# Fitting an antibody to an acidic loop on ADRM1

How do you cover a greasy patch that has negative charges right beside it? This site on the Pru domain of human ADRM1, a ubiquitin receptor of the proteasome, has a loop in which phenylalanine and proline run straight into a pair of aspartates. The rings benefit from being hidden from water, while the carboxylates need polar partners to replace any water they lose.

The target sequence: ASNKYLVEFRAGKMSLKGTTVTPDKRKGLVYIQQTDDSLIHFCWKDRTSGNVEDDLIIFPDDCEFKRVPQCPSGRVYVLKFKAGSKRLFFWMQEPKTDQDEEHCRKVNEYLNNP

The starting antibody Fv: VH: QVQLQESGPGLVKPSETLSLTCTVSGFLVAGYRWHWVRQAPGKGLEWLGVINSLAQTNYNTPFTSRLTISVDTSKNQFSLKLSSVTAADTAVYYCARLSLYGPNHWGQGTLVTVSS VL: EIVLTQSPDFQSVTPKEKVTITCRASQSVEDSLHWYQQKPDQSPKLLIKHASTLESGIPSRFSGSGSGTDFTLTINSLEAEDAATYYCQQGETWSSTFGQGTKLEIK

This is the structural model for those sequences.
Amino acid sequence: ASNKYLVEFRAGKMSLKGTTVTPDKRKGLVYIQQTDDSLIHFCWKDRTSGNVEDDLIIFPDDCEFKRVPQCPSGRVYVLKFKAGSKRLFFWMQEPKTDQDEEHCRKVNEYLNNP
Amino acid sequence: QVQLQESGPGLVKPSETLSLTCTVSGFLVAGYRWHWVRQAPGKGLEWLGVINSLAQTNYNTPFTSRLTISVDTSKNQFSLKLSSVTAADTAVYYCARLSLYGPNHWGQGTLVTVSS
Amino acid sequence: EIVLTQSPDFQSVTPKEKVTITCRASQSVEDSLHWYQQKPDQSPKLLIKHASTLESGIPSRFSGSGSGTDFTLTINSLEAEDAATYYCQQGETWSSTFGQGTKLEIK
């Protein structure tokens, strides 16, 4: 299996309870990798423990990664699945914000045009 | 160059099973969704179903009891079986990649005639 | 189940004229409506995706518009090679529906 990440950035998960999205305070990493079977994985892991909690196989046209404009920080993003109602929320943890949109662009690029 | 090619018998007897294979060259089957679409003579396009490289499928409702789509990533192929055929199943059958964010490609199509 | 109804079923047209084909969806599909061209004895070819985005390699005389339930394919200044059948298609990741088709012939 490939150990190189196609894109990676520090981000925490968020929990959705009803209509309220609450940050999980753990230090996290979002990354995308392509395995030897050519499948694209969107992953989140705890940077402290190294535990991979989310490992989703994504095919082109499955989902979109985008900023959540209702969140005033400007640093909350959602992985929105086009079929069904599944949404995974993340908050950016990189020290500076200047790469947030580029990470978002790369996520969409690798998930939809690998 | 990416190429999709349908293959299989061009004549199938009523009540038997129509079986086709799509061979993909120049590109890997893994990582994408693959479709079957047919077109009866003089008629429009009819979507049959879809499969991904994890063998997850969805079929057009009229065909759910008769249609099986399968994939073999080691041969870079995916296949269609349609059981209990009648003359109404006579059509040109296309395999296709209908991705809208990536390349959209169709096979050349193969006519399957259902006749005694 | 989403039904796509095209209009007209058939149109005889003169070269250089503007041609308009419509597609109506039975329920909103937002911008998930795509257009294909199929010439006799050929496989379908994608022209327009997501209602209005021209596919690479397609002549600029083709354009698409609409959202929700009502969509239009326009051919500006028809060429003889545009004689074909045109299909709208609603495409989600796990299902697809085609309109019944619109055949264009050259006078």

The structures and binding outcomes here are all a model's predictions, with nothing measured in the lab. Numbering runs sequentially along each chain rather than following an antibody scheme. Antibody residues are marked heavy or light, and unmarked residues belong to the target.

At the start, heavy Asn52 and Leu54 lie against Phe59, and heavy Tyr32 rests on Pro60. Heavy Arg33 pairs with Asp62, while heavy Ser99 and the backbone of heavy Leu100 hydrogen-bond to Asp61. Each candidate is built on and compared with the working design, the best so far.

## CDR-H1 and the acidic loop

What does heavy A30H do? Predicted binding is about the same, so the swap is dropped. Alanine only grazes Asp37 and Ser38, whereas histidine settles against both, reaches Leu39 and hydrogen-bonds to the Asp37 backbone. Light Glu92 also meets Asp61, yet the added contact brings no clear benefit.

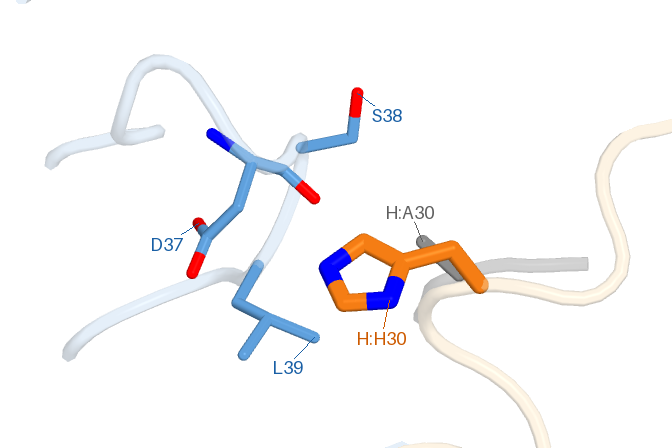
Heavy A30H, with the old side chain in gray, the new one in orange, and target Asp37, Ser38 and Leu39 in blue. These views use one predicted model apiece and draw its polar contacts as dashes; the discussion ignores those that don't recur across predictions.

How does heavy R33H fare? It leaves predicted binding essentially level, and arginine stays. Histidine gives up the salt bridge to Asp62 and the hydrogen bond to the Pro60 backbone, leaning on Phe59 instead, while heavy Tyr101 trades Asn112 for Lys82. Ring packing may roughly repay the lost polar contacts.

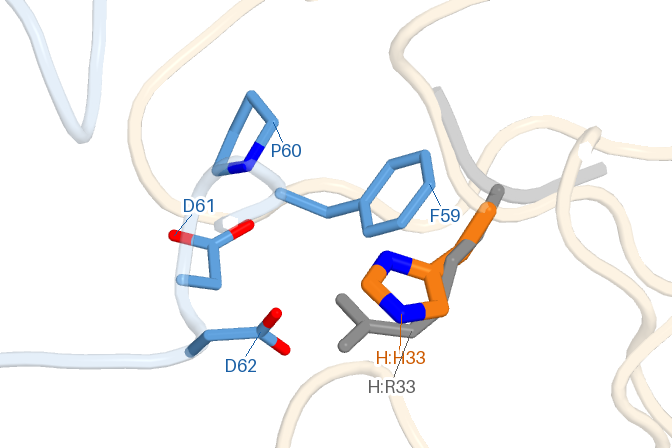
Heavy R33H beside target Phe59, Pro60, Asp61 and Asp62.

What about heavy Y32V + R33I? Predicted binding is far weaker, and the antibody cannot be placed reliably. Branched hydrocarbons replace both the ring on Pro60 and the charged partner of Asp62, and either loss could matter.

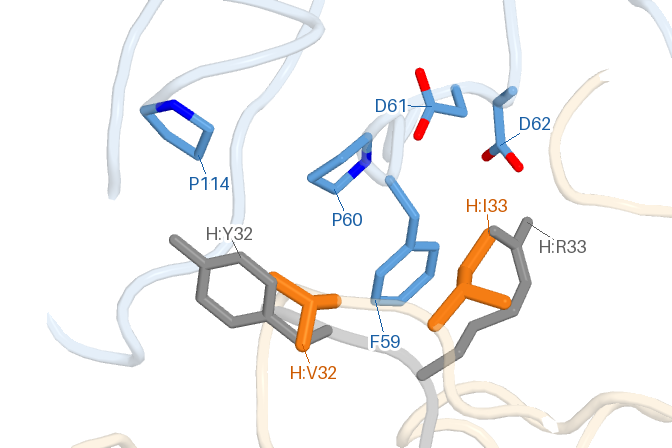
Heavy Y32V + R33I near target Phe59, Pro60, Asp61 and Asp62.

And heavy Y32K + heavy R33Y + light T93K? This candidate is also predicted to bind much more weakly. Lysine in place of light Thr93, which touches Asp61, might seem a natural match for the acid. But the original partners of Pro60 and Asp62 change too, and there is no trustworthy structure to help separate the effects.

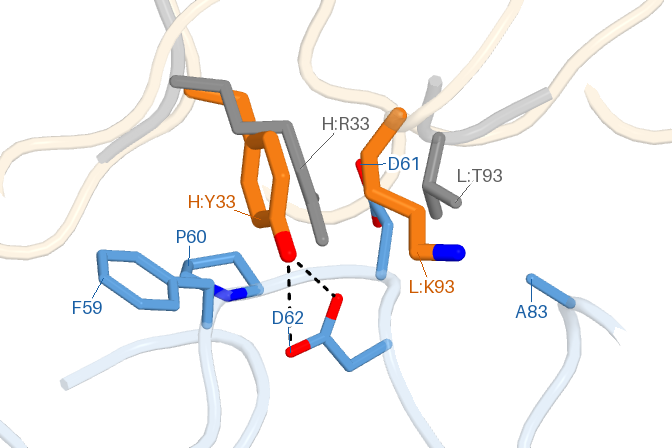
Heavy R33Y + light T93K with target Phe59 through Asp62 and Ala83.

## CDR-H3, CDR-H1 and the target's C-terminal end

What comes of heavy G31V + Y101F + G102N? Predicted binding is stronger, and this becomes the working design. Heavy Val31 packs against Ser38 and Pro114, where glycine only skimmed the surface. Heavy Phe101 keeps tyrosine's contact with Asn112 and bonds to Asp61 through its own backbone. Heavy Asn102, replacing a glycine with no steady partner, hydrogen-bonds to the Asn112 backbone and touches Asn113. Filling space beside the glycines plausibly helps, though no swap can be credited alone.

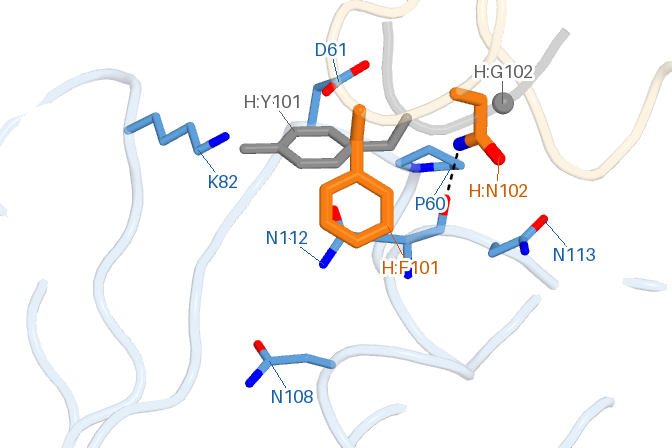
Heavy Y101F + G102N among target residues including Asp61, Asn112 and Asn113.

Where does heavy Y32L + S99R lead? To weaker predicted binding. Leucine keeps tyrosine's contact with Pro60 but not with Pro114. Arginine turns serine's hydrogen bond to Asp61 into a salt bridge and also bonds to Asn113 and the Asn112 backbone. However, the antibody shifts, and heavy Val31 leaves Ser38 and Pro114. The new bonds may come at the expense of the overall fit.

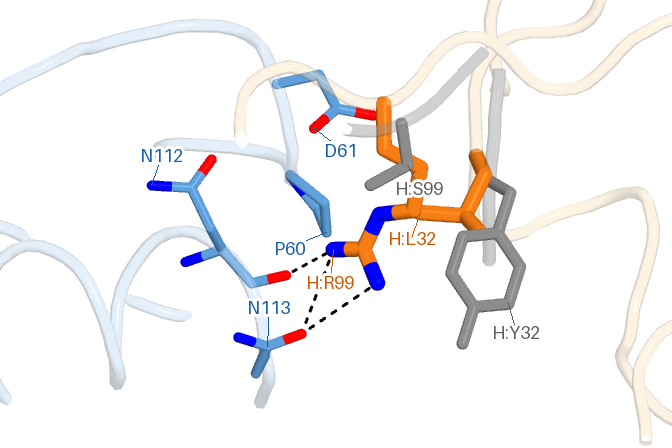
Heavy Y32L + S99R near target Pro60, Asp61, Asn112 and Asn113, with the old binder laid onto the new pose.

What does heavy R33H do in this setting? Now predicted binding strengthens, and the swap is kept. Arginine's salt bridge and its bond to the Pro60 backbone go, but histidine both touches Phe59 and hydrogen-bonds to Asp62. Light Glu92 also reaches Lys82, and light Trp94 meets Ala83. The earlier histidine lacked the Asp62 bond, which may help explain why the same swap fares differently.

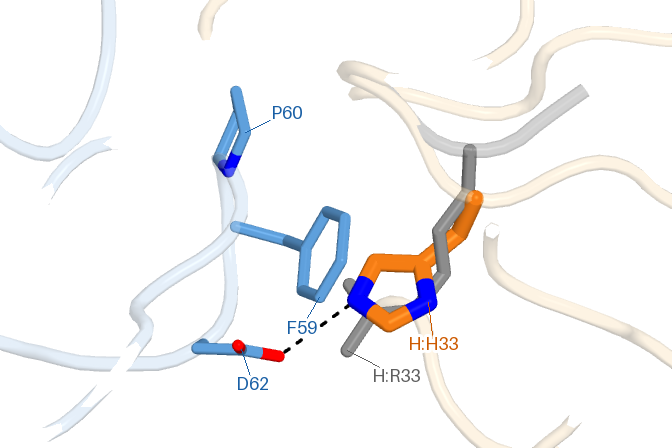
Heavy R33H with target Phe59, Pro60 and Asp62.

## Around Leu39 and Phe59

How does the site take heavy A30I? The model predicts weaker binding. Isoleucine presses against Asp37 and Leu39, where alanine merely brushed Leu39 and Phe59. Heavy His33 and Asn102 gain contacts, but heavy Val31 loses Ser38 and light Trp94 loses Ala83, so the extra bulk may unsettle packing elsewhere.

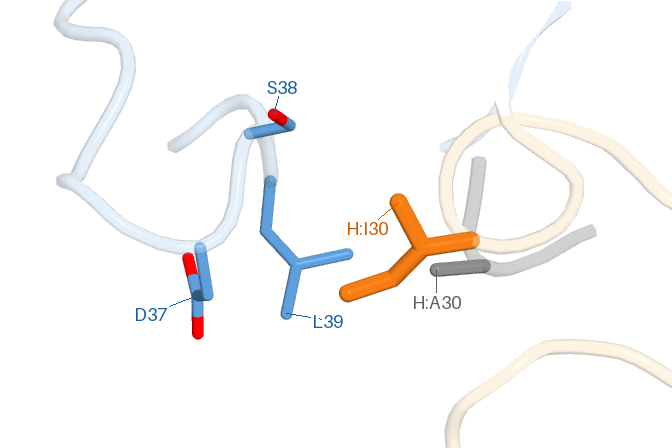
Heavy A30I beside target Asp37, Ser38 and Leu39.

What happens with heavy N52I? Predicted binding becomes far weaker, with no dependable arrangement of the complex. Asparagine lay against Phe59, so a hydrophobic replacement looks reasonable on paper. Its shape or polar amide may instead support CDR-H2, although the contacts do not settle the reason.

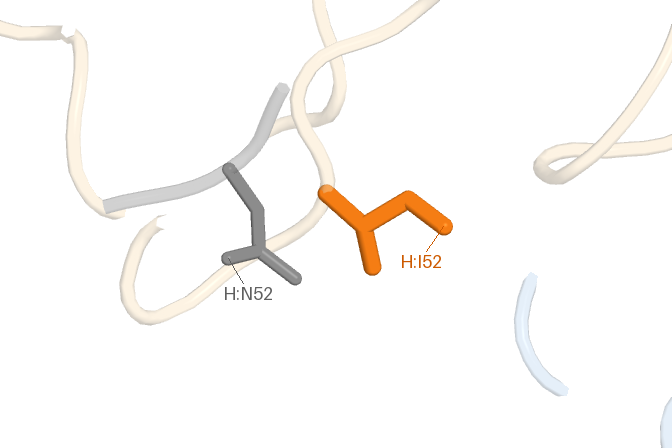
Heavy N52I, with the old binder laid onto the new pose and no target residue close enough to draw.

## The partners of Asp61 and Asp62

What follows from heavy H33R + light T93V? Predicted binding hardly moves, and the working design stands. Arginine regains its bonds to Asp62 and the Pro60 backbone, and valine touches Asp61 as threonine did. The light chain lets go of Lys82 and Ala83, and heavy Phe101 stops packing against Asp61. These gains and losses may cancel.

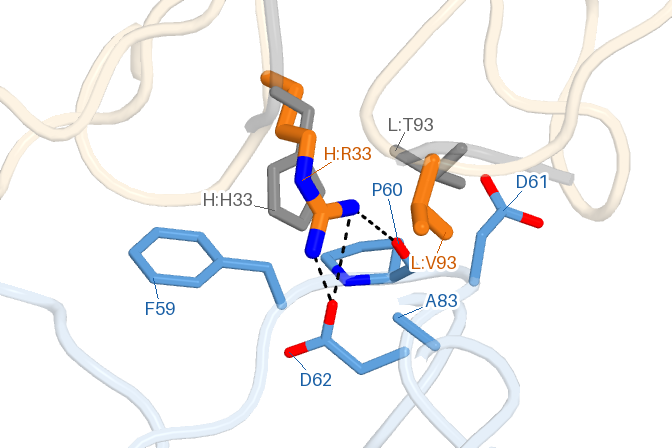
Heavy H33R + light T93V near target Phe59 through Asp62 and Ala83.

How about heavy F101N + N102M? The pair gives stronger predicted binding, and both swaps carry forward. Heavy Asn101 keeps the backbone bond to Asp61 and the contact with Asn112, and its amide offers Asp61 a hydrogen bond that phenylalanine's ring cannot. Heavy Met102 abandons the bond to the Asn112 backbone and lies against Pro60. A donor by the acid and a nonpolar chain by the proline both make chemical sense, but their separate shares are unknown.

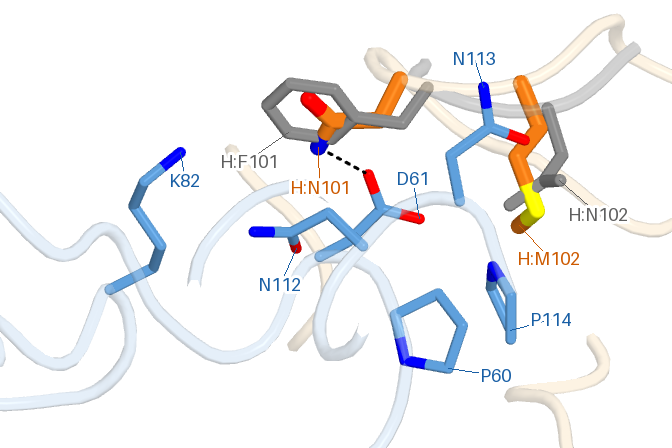
Heavy F101N + N102M among target residues including Pro60, Asp61 and Asn112.

## The strands beside the loop

What is the effect of heavy V31F? Binding is predicted to be much weaker, and the model finds no convincing placement. Valine sat against Ser38, and a phenyl ring may be too large for that spot.

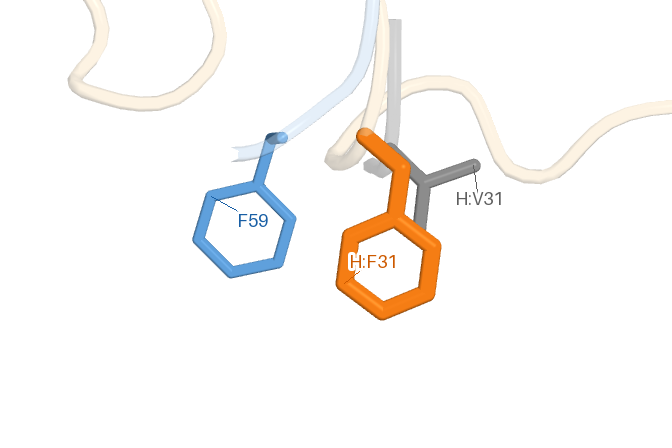
Heavy V31F near target Phe59, with the old binder laid onto the new pose.

How does heavy A30I behave on this working design? Predicted binding is about unchanged, so alanine remains. Isoleucine again reaches Asp37 and Leu39, with small rearrangements around Phe59 and Asp61. The Ser38 and Ala83 contacts survive this time, perhaps explaining why there is no penalty.

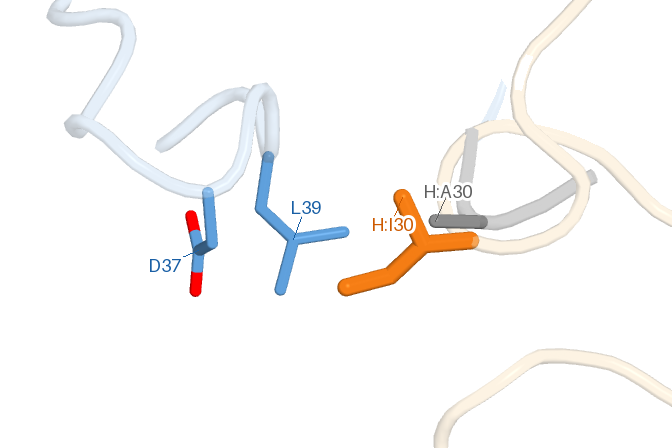
Heavy A30I beside target Asp37 and Leu39.

What does heavy L54W bring? Far weaker predicted binding. Tryptophan retains leucine's contacts with Ile57 and Phe59 and adds a hydrogen bond to Asp62. Around it, however, heavy His33 and Asn52 lose Phe59, which heavy Val31 and Ser53 now touch, and heavy Val31 leaves Ser38. The large ring seems to disrupt its neighbours' packing.

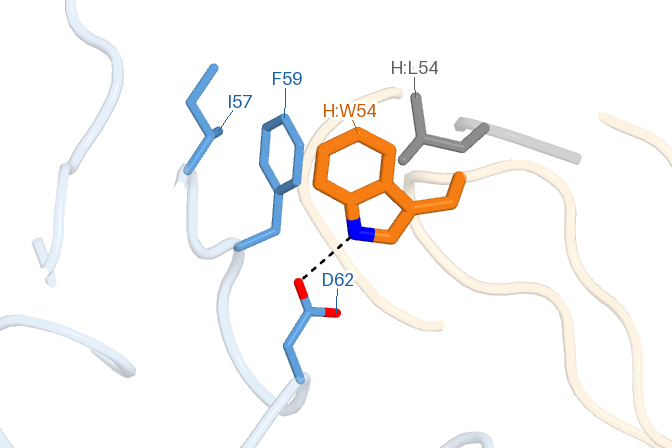
Heavy L54W with target Ile57, Phe59 and Asp62, the old binder laid onto the new pose.

## CDR-H3 and the surrounding loops

What results from heavy N52I + heavy N101Y + light E92Q? Predicted binding weakens sharply, leaving no reliable structure. The swaps remove an asparagine against Phe59, an amide bonded to Asp61 and the charge that now pairs with Lys82. Heavy N52I was very damaging alone and may be enough to explain this.

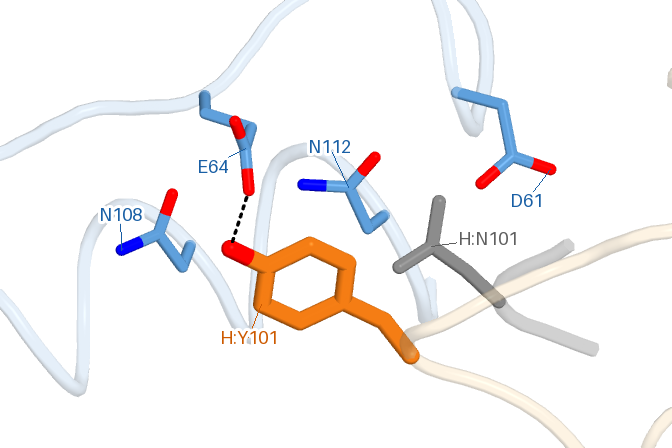
Heavy N101Y near target Asp61, Glu64, Asn108 and Asn112.

And heavy V31F + S99K + L100R? Here too, predicted binding is far weaker and the placement uncertain. Positive charges replace heavy Ser99 and Leu100, both hydrogen-bond partners of Asp61. They do not rescue heavy V31F, but their own effect cannot be separated from it.

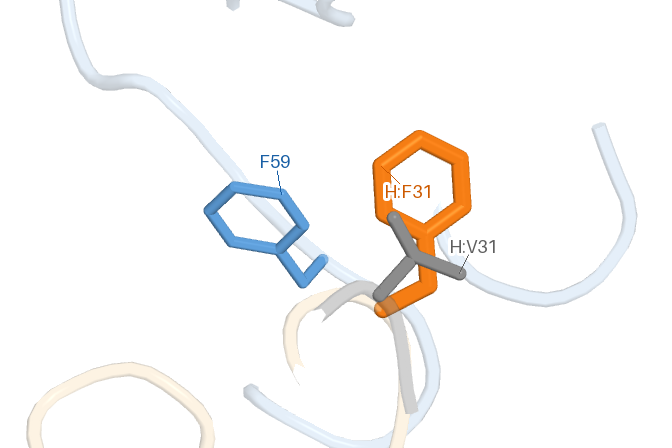
Heavy V31F and target Phe59, with the old binder laid onto the new pose.

How does heavy V31F + N101Y turn out? It is weaker in predicted binding and is not kept. Phenylalanine meets Phe59 rather than Ser38, while tyrosine gives up asparagine's bonds to Asp61 and engages Glu64, Asn108, Asn112 and Asn113. The antibody shifts, taking heavy His33 and Asn52 off Phe59 and heavy Leu54 off Ile57. The new contacts apparently fail to repay the old.

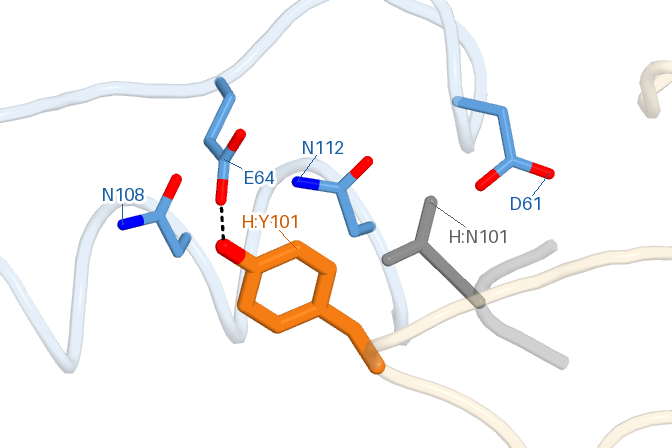
Heavy N101Y among target Asp61, Glu64, Asn108 and Asn112.

## The whole interface

The best design carries heavy G31V + R33H + Y101N + G102M, with the light chain unchanged. Its predicted binding is far stronger than that of the starting design, and confidence in its modelled interface is moderate.

Its sequence: VH: QVQLQESGPGLVKPSETLSLTCTVSGFLVAVYHWHWVRQAPGKGLEWLGVINSLAQTNYNTPFTSRLTISVDTSKNQFSLKLSSVTAADTAVYYCARLSLNMPNHWGQGTLVTVSS VL: EIVLTQSPDFQSVTPKEKVTITCRASQSVEDSLHWYQQKPDQSPKLLIKHASTLESGIPSRFSGSGSGTDFTLTINSLEAEDAATYYCQQGETWSSTFGQGTKLEIK

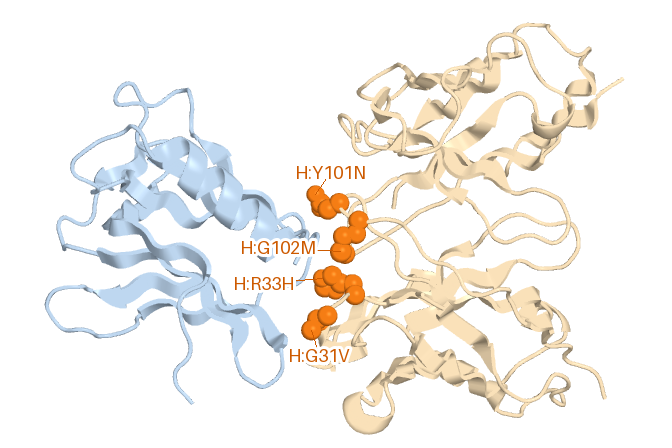
The final complex, with the target in pale blue, the binder in pale orange and the side chains that differ from the start as orange spheres.

The predictions favor neutral hydrogen-bond donors around the acids. Heavy Ser99, heavy Asn101 and the CDR-H3 backbone serve Asp61. Heavy His33 serves Asp62 while touching Phe59, though its advantage over arginine depends on context.

They also favor close packing on and beside the loop's rings: heavy Asn52 and a medium-sized heavy Leu54 at Phe59, aromatic heavy Tyr32 and flexible heavy Met102 at Pro60, and compact heavy Val31 at Ser38. At the edge, light Glu92 pairs with Lys82, light Thr93 bonds to the Asp61 backbone and light Trp94 covers Ala83, although none was tested alone.

The clearest things to avoid are large rings at heavy positions 31 and 54 and isoleucine at heavy 52. Extra bulk at heavy 30 earns nothing. Replacing heavy Tyr32 or adding positive charge near Asp61 always came with weaker predicted binding, though these were tried only in combinations. At this site, the predictions favor side chains that suit their target partner while leaving their neighbours' contacts in place.